# Substitutions in a minibinder against a DUF7793 domain-containing protein

The target was a DUF7793 domain-containing protein from Flavobacteriaceae.

Target sequence: MTINRGNMIEIGFSKFWTDNGVLYCQFRNENANYKFELDTVKLFIKVIDKLCNGEPMPFLVDSRDFQGVFTREISNLLATSPILVKLRISEAFVLNSIGIKLVITSYKRIYEPITPFCVFSDMEAAKKYCIETKNKFYGSD

Starting binder sequence: SLEPLTKTDVHIVRKFALHALDGLKNDPDVARRFHAGAEEFAEILEDAAADVREYIATHPPEETEEAKEVLRQLQQLLRALQ

Predicted structure:
Amino acid sequence: MTINRGNMIEIGFSKFWTDNGVLYCQFRNENANYKFELDTVKLFIKVIDKLCNGEPMPFLVDSRDFQGVFTREISNLLATSPILVKLRISEAFVLNSIGIKLVITSYKRIYEPITPFCVFSDMEAAKKYCIETKNKFYGSD
Amino acid sequence: SLEPLTKTDVHIVRKFALHALDGLKNDPDVARRFHAGAEEFAEILEDAAADVREYIATHPPEETEEAKEVLRQLQQLLRALQ
Repeated sequence: MTINRGNMIEIGFSKFWTDNGVLYCQFRNENANYKFELDTVKLFIKVIDKLCNGEPMPFLVDSRDFQGVFTREISNLLATSPILVKLRISEAFVLNSIGIKLVITSYKRIYEPITPFCVFSDMEAAKKYCIETKNKFYGSD
Repeated sequence: SLEPLTKTDVHIVRKFALHALDGLKNDPDVARRFHAGAEEFAEILEDAAADVREYIATHPPEETEEAKEVLRQLQQLLRALQ
């Protein structure tokens, strides 16, 4: 049976899938004033759990089409979810604006400083980081 | 590379700055984490402030009032790190 299923799950305009042992999260919203609701973020976590299926993975988070802010409540949920804590090995954030960079790096520093991360403007560099951190986590053993 | 700030980015940075200032004032855990990362935060905040200054310099004055407020808020956060 294949290890990599290539499944894609869509929630609103956001997409989640795995490929080669990397979890991809493409966040997208309809307009600049959109805020993720708590129930929507809980659903994202369930989808990530299903896609990872017990296998810790690097997360590649494509935020290039996302324009939003995190509330304290959502930031705490993302940081402390027992599901996410067990699954995320590393995070590569792909983004194209300083505003989103500030939001993401501040979230990481204030709420979730444990998971290693890097920020990229280039998708291929982000993929390379994910593969390297996956190999370090699994392959050096 | 990153794109220049848009008006939407100014809104996002403003909301972030208000949230961070509120957390620093009212949440000891946020304050502790902010101070624990002070060097990295200072770099990020200074980069954002530089980009907000560029926005102010390159837009008509009637479009910069929010950006000027954001710049003051970022400077307040930077002072809190010291």

All structures and binding effects described here were predicted by computation, and none was measured in a laboratory.

## Round 1: p.Arg33Tyr, p.Glu40Asn and p.Phe41Asp

Three residues in the binder's second helix were replaced together. Arg33 had touched target Ile110 and hydrogen-bonded to the backbone of Ile110 and Tyr111. Binder Glu40 had formed a salt bridge with target Arg109, and Phe41 had rested against target Ser106, Arg109 and Ile110.

The variant was predicted to bind worse than the starting design, which remained the current lead. It could not be placed reliably on the target. Losing the polar contacts or putting a charge beside target Ile110 may have hurt, but the effects could not be separated.

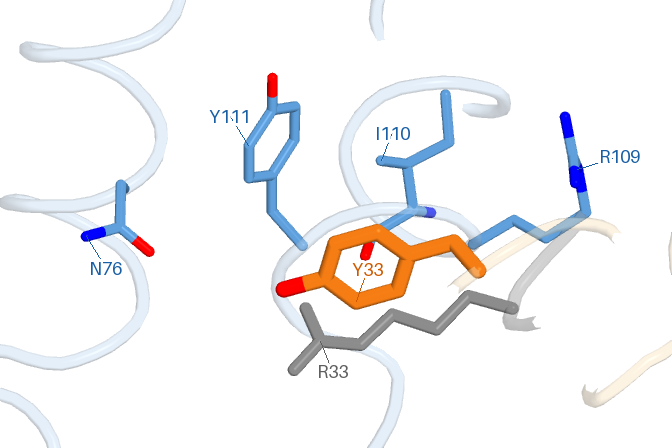
The p.Arg33Tyr site, with the old side chain in gray, the new one in orange, and target Asn76, Arg109, Ile110 and Tyr111 in blue. Only one of the repeated predictions is pictured each time, with dashes for its possible hydrogen bonds; some don't hold up in repeat predictions, and the text doesn't count them.

## Round 2: p.Ser1Gln

Glutamine replaced the binder's N-terminal serine, whose backbone had hydrogen-bonded to target Ser121. Computed binding stayed about level, and the substitution was not kept. Gln1 made the same bond, as expected for a main-chain contact. Elsewhere, binder Arg33 lost its bond to the backbone of target Tyr111 at no evident cost.

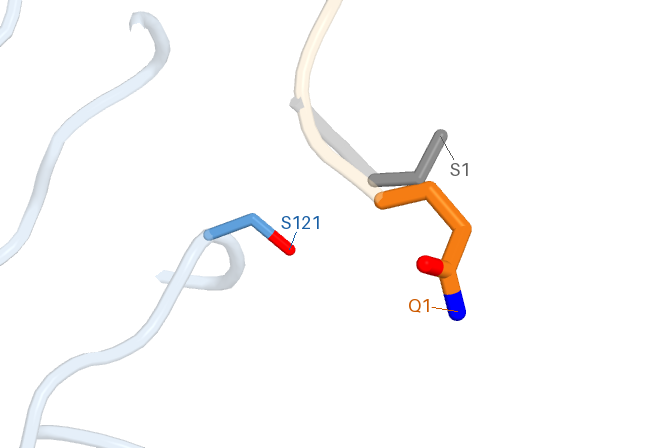
The p.Ser1Gln substitution beside target Ser121.

## Round 3: p.Phe41Leu

Binder Phe41, which lay against target Ser106, Arg109 and Ile110, was changed to leucine. The modelled interaction got stronger, and this variant became the current lead.

Leu41 touched the same residues. Binder Asp27 gained packing against target Arg72, while binder Leu2 and Val30 lost contact with target Ser97 and Ile110, respectively. These shifts did not clearly explain the gain, though a smaller side chain may have fitted the target helix more easily than a rigid ring.

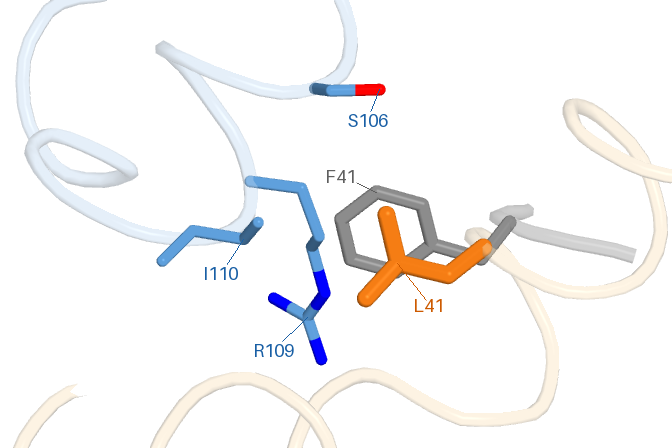
The p.Phe41Leu substitution with target Ser106, Arg109 and Ile110.

## Round 4: p.Val13Met

In the binder's first helix, methionine replaced Val13, which had reached only target Leu102. Computed binding went up sharply, and the substitution was carried forward.

Met13 kept that contact and extended to target Ile98 and Gly99, and binder Asp9 also settled against Gly99. The longer, flexible side chain probably filled nonpolar space that valine could not reach, including the room left by glycine's lack of a side chain.

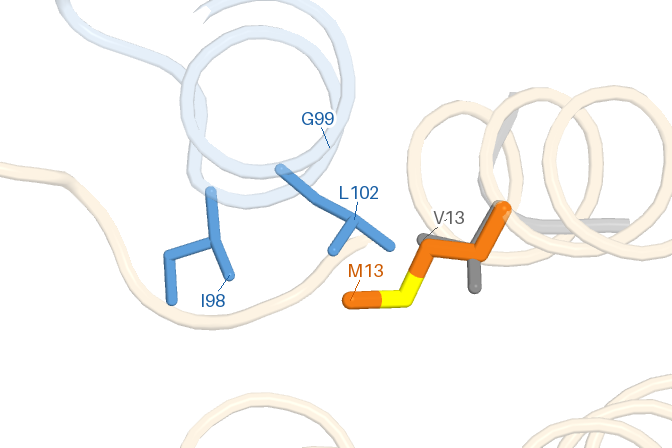
The p.Val13Met substitution with target Ile98, Gly99 and Leu102.

## Round 5: p.Arg33Asp

Aspartate replaced binder Arg33, which in the current lead touched target Ile110 and hydrogen-bonded to the Tyr111 backbone. The variant was predicted to bind far worse, so arginine stayed.

Asp33 still touched target Ile110 but made no hydrogen bond. That bond had disappeared harmlessly in round 2, so its loss was probably not the whole cause. A short, negatively charged side chain may have been poorly tolerated near backbone carbonyls and nonpolar surface at the end of the target helix.

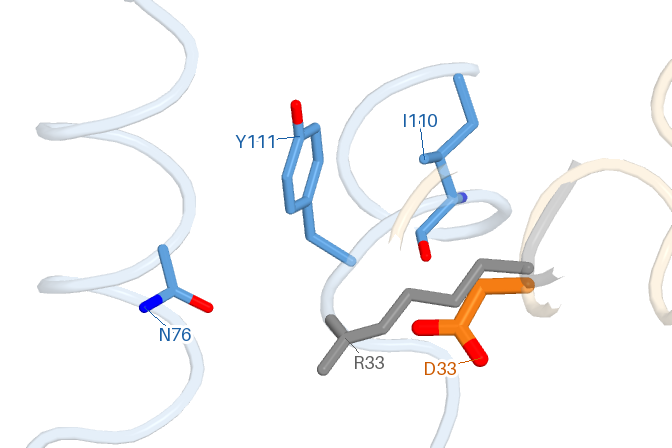
The p.Arg33Asp substitution with target Asn76, Ile110 and Tyr111.

## Round 6: p.Leu5Ala

Leu5, in the binder's N-terminal loop, had leaned on target Ile98 and was shortened to alanine. The modelled interaction was essentially unchanged, and leucine was retained.

Ala5 only grazed Ile98. Other contacts shifted both ways: binder Glu40 met target Thr105, for example, while binder Ala48 left target Leu102. Leucine may have been dispensable because binder Met13 also covered Ile98.

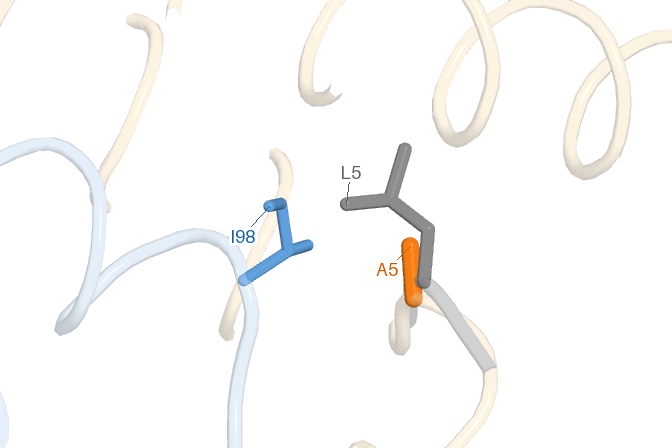
The p.Leu5Ala substitution beside target Ile98.

## Round 7: p.Val30Phe

Phenylalanine replaced Val30, a residue of the binder's second helix that touched target Tyr111. The substitution was predicted to stabilize the complex and entered the current lead.

Phe30 spanned target Arg72, Ile110 and Tyr111, suggesting that the larger side chain filled a gap between them. Binder Phe16 also gained contact with target Tyr107, and the backbone of binder His19 bonded to target Arg72. Binder Arg33 exchanged its hydrogen bond to Tyr111 for packing, while binder Asp27 stopped packing against Arg72.

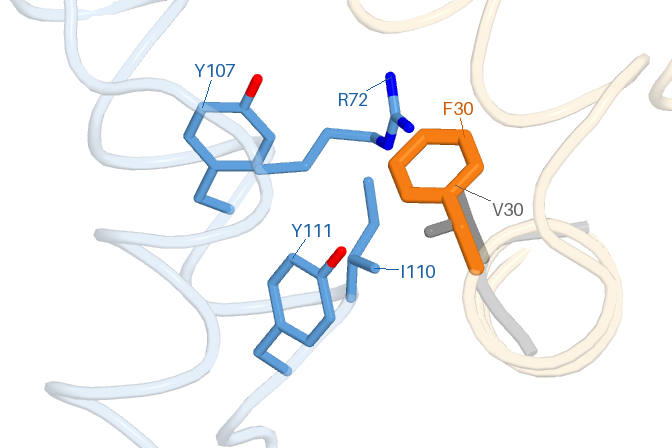
The p.Val30Phe substitution with target Arg72, Tyr107, Ile110 and Tyr111.

## Round 8: p.His19Asp, p.Phe30Met and p.Gly37Ser

This round altered the binder's first two helices. His19 had made only a backbone hydrogen bond to target Arg72, Phe30 had touched target Arg72, Ile110 and Tyr111, and Gly37 had lacked a consistent partner. The variant was predicted to bind better, and all three substitutions were carried forward.

Asp19 kept the backbone bond, packed against target Thr71 and Arg72, formed a salt bridge with Arg72, and hydrogen-bonded to the Arg72 backbone and to Tyr107. Met30 preserved the contacts of phenylalanine, while Ser37 touched target Arg109 and bonded to its backbone. The polar network around Asp19 was a plausible contributor, but no substitution was tested alone.

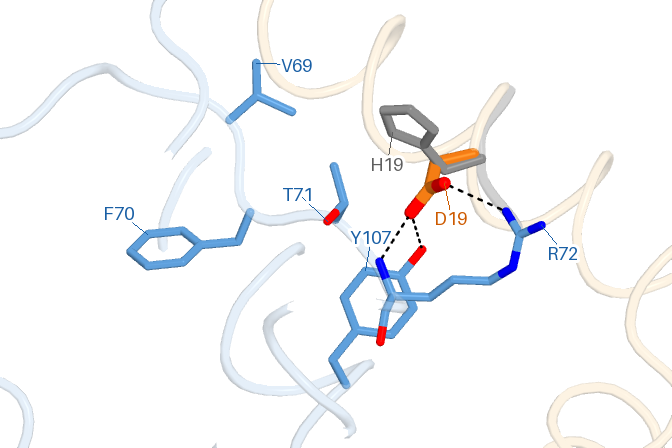
The p.His19Asp substitution with target Val69, Phe70, Thr71, Arg72 and Tyr107.

## Round 9: p.Ser1Leu, p.Phe16Asp and p.Asp27Arg

Before these substitutions, binder Ser1 had bonded through its backbone to target Ser121. Phe16, in the first helix, had nestled among target Leu102, Val103, Ser106 and Tyr107, and the binder's loop residue Asp27 had formed a salt bridge with target Arg72.

Computed binding went down steeply, and the variant was discarded. No dependable model of its complex emerged. Aspartate at position 16 would have put a charge in a largely hydrophobic patch, and arginine at 27 could have repelled target Arg72, but the share of each remained unknown.

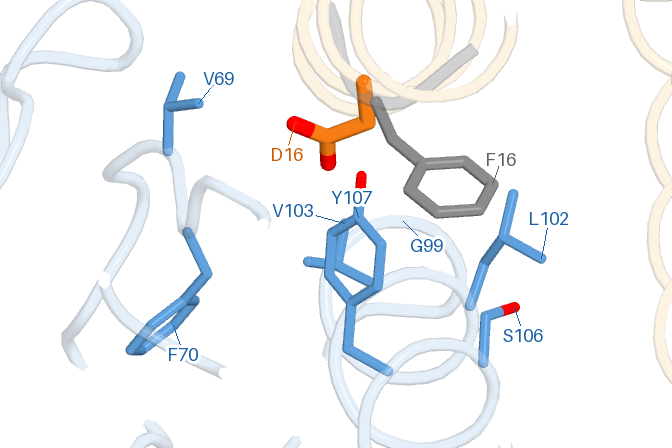
The p.Phe16Asp substitution laid onto the earlier design's pose, with target residues including Leu102, Val103, Ser106 and Tyr107.

## Round 10: p.Ile44Val

Ile44, which contacted target Thr105 from the binder's second helix, was trimmed to valine. The variant was predicted to bind about as well as the current lead and was not adopted. Val44 still reached Thr105, so the extra carbon of isoleucine apparently added little.

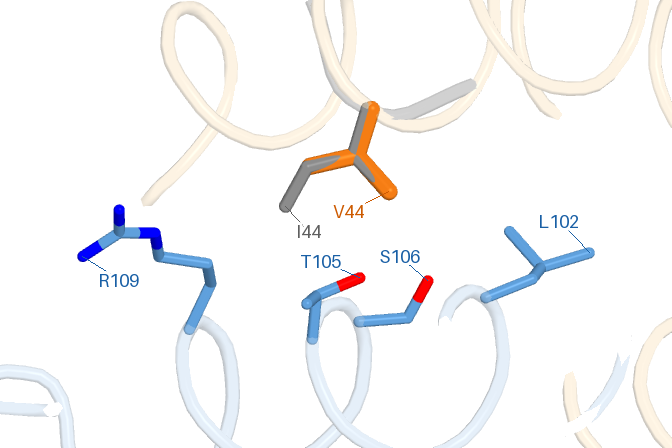
The p.Ile44Val substitution with target Leu102, Thr105, Ser106 and Arg109.

## Round 11: p.Pro4Ala, p.Lys15Gln and p.Glu62Ser

Three scattered binder residues were changed. Pro4 in the N-terminal loop had brushed target Ile98, Lys15 in the first helix had lain against target Val69, and Glu62 in the third helix had made no lasting contact.

Computed binding hardly moved, and the current lead stood. Each new residue behaved like its predecessor, and binder Asp9 gained contact with target Ile98. The methylene groups of glutamine probably served against Val69 as well as those of lysine.

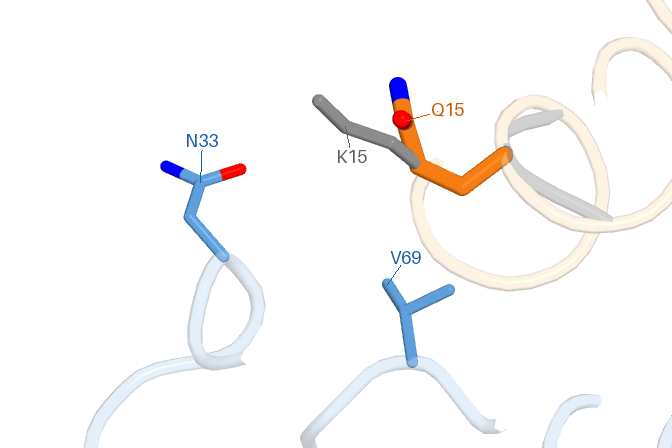
The p.Lys15Gln substitution with target Asn33 and Val69.

## Round 12: p.Ser37Gln

Glutamine replaced binder Ser37, which had touched target Arg109 and hydrogen-bonded to its backbone. The modelled interaction was about as strong as before, and serine was kept. Gln37 gave up Arg109 and reached target Pro113 instead. Either the new contact offset the loss, or neither contributed much.

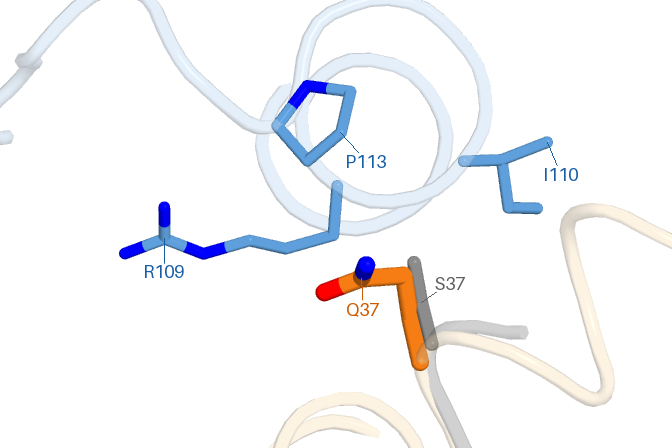
The p.Ser37Gln substitution with target Arg109, Ile110 and Pro113.

## Round 13: p.Leu41Ser

Binder Leu41, seated against target Ser106, Arg109 and Ile110, was changed to serine. The predicted stability of the complex was similar, and leucine remained.

Ser41 made only glancing contact with Arg109 and Ile110. Binder Ile44 gained contact with target Arg109, whereas binder Met30 lost Ile110 and Ser37 lost its bond to the Arg109 backbone. Tolerance of so small a residue suggested that the gain in round 3 came more from removing phenylalanine's bulk than from leucine's own packing.

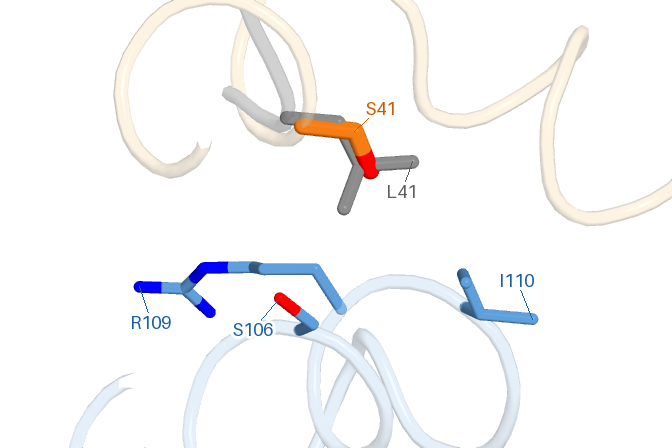
The p.Leu41Ser substitution with target Ser106, Arg109 and Ile110.

## Round 14: p.Ser1His

Histidine replaced binder Ser1, whose backbone had bonded to target Ser121. Computed binding showed no real change, and the substitution was set aside. His1 lost the bond and scarcely met Ser121, implying that this terminal contact mattered little.

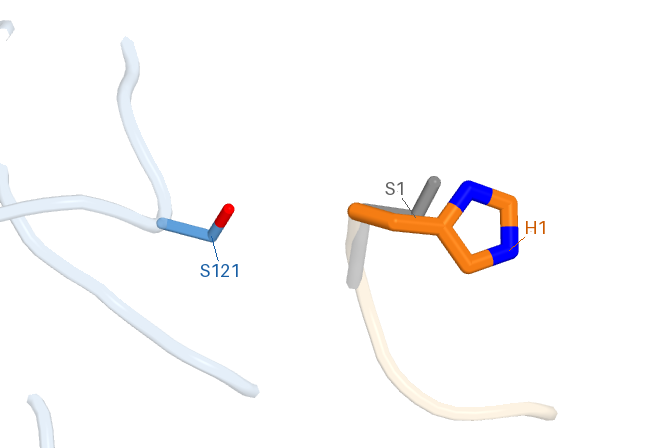
The p.Ser1His substitution beside target Ser121.

## Round 15: p.Met30Leu

Binder Met30, which bridged target Arg72, Ile110 and Tyr111, was exchanged for leucine. The variant was predicted to bind comparably, and methionine stayed in the current lead. Leu30 touched only Arg72. The contacts did not explain why this narrower reach carried no penalty.

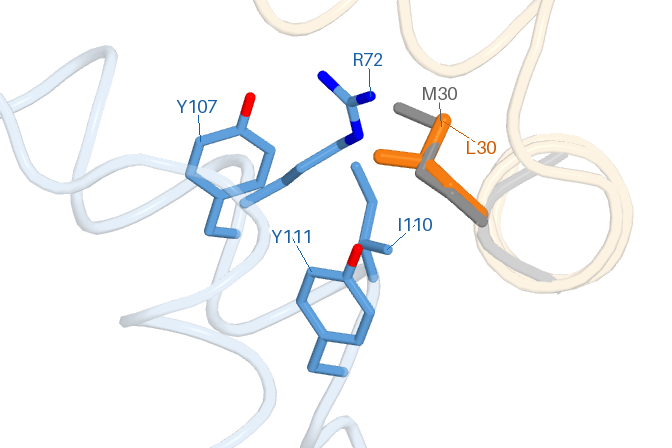
The p.Met30Leu substitution with target Arg72, Tyr107, Ile110 and Tyr111.

## Round 16: p.Asp27Ser

Serine replaced the binder's loop residue Asp27, a salt-bridge partner of target Arg72. The modelled interaction held steady, and aspartate was retained.

Ser27 had no persistent target contact, and binder Met30 also lost touch with Arg72. The salt bridge may have been redundant because binder Asp19 and Asp22 could pair with the same arginine.

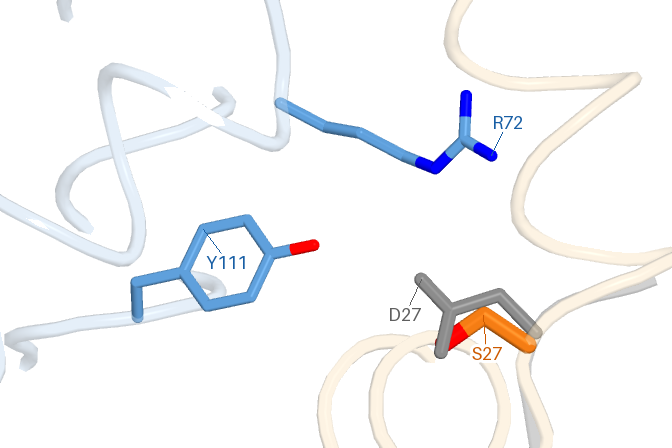
The p.Asp27Ser substitution with target Arg72 and Tyr111.

## Round 17: p.Glu3Pro

Proline replaced Glu3 in the binder's N-terminal loop, where the main chain had hydrogen-bonded to that of target Asn96. Computed binding was about the same, and the substitution was not taken up. Pro3, which has no amide hydrogen to donate, lost the bond and rested against Asn96, perhaps compensating for it.

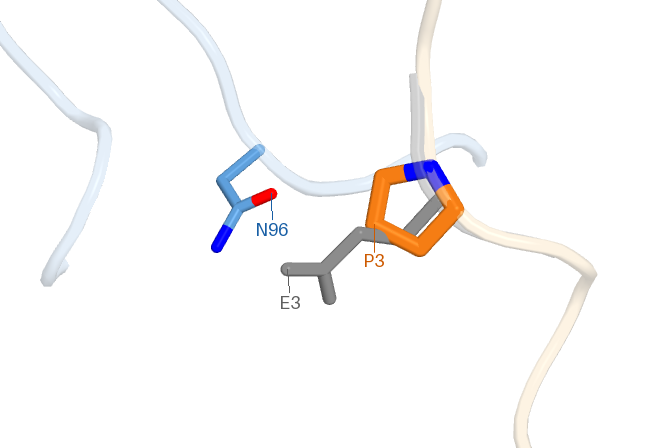
The p.Glu3Pro substitution beside target Asn96.

## The best design and what the predictions favored

The best design was the one from round 8, which was predicted to bind far better than the start. Relative to the starting sequence, it carried p.Val13Met, p.His19Asp, p.Val30Met, p.Gly37Ser and p.Phe41Leu.

Final binder sequence: SLEPLTKTDVHIMRKFALDALDGLKNDPDMARRFHASAEELAEILEDAAADVREYIATHPPEETEEAKEVLRQLQQLLRALQ

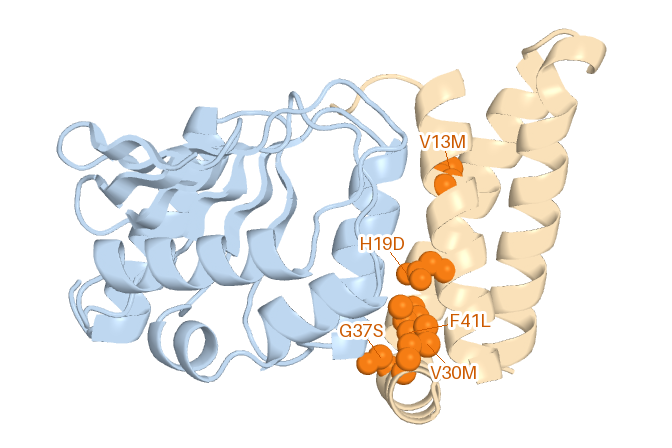
The final complex, with the target in pale blue, the binder in pale orange and the side chains that differ from the start as orange spheres.

The predictions favored nonpolar coverage of the target's helical surface from Ile98 to Tyr111. The clearest case was a long hydrophobic side chain at binder position 13, where methionine reached target Ile98, Gly99 and Leu102. Binder Phe16 covered the adjoining patch, although it was never varied alone. At position 30, phenylalanine outperformed valine, and methionine and leucine were comparable in a later background. Position 41 appeared to prefer something less bulky than phenylalanine.

Among polar binder residues, the predictions favored keeping arginine at 33, beside target Ile110 and Tyr111. They also supported acidic side chains around target Arg72, with Asp19 the most extensively connected, though its benefit was seen only in combination. Binder positions 1, 3, 4, 5, 15, 37, 44 and 62 each accepted a replacement with little effect, as did 27 with serine. The changes to avoid on this computed evidence were aspartate at 33 and the combinations that put aspartate against the target helix at 16 or 41.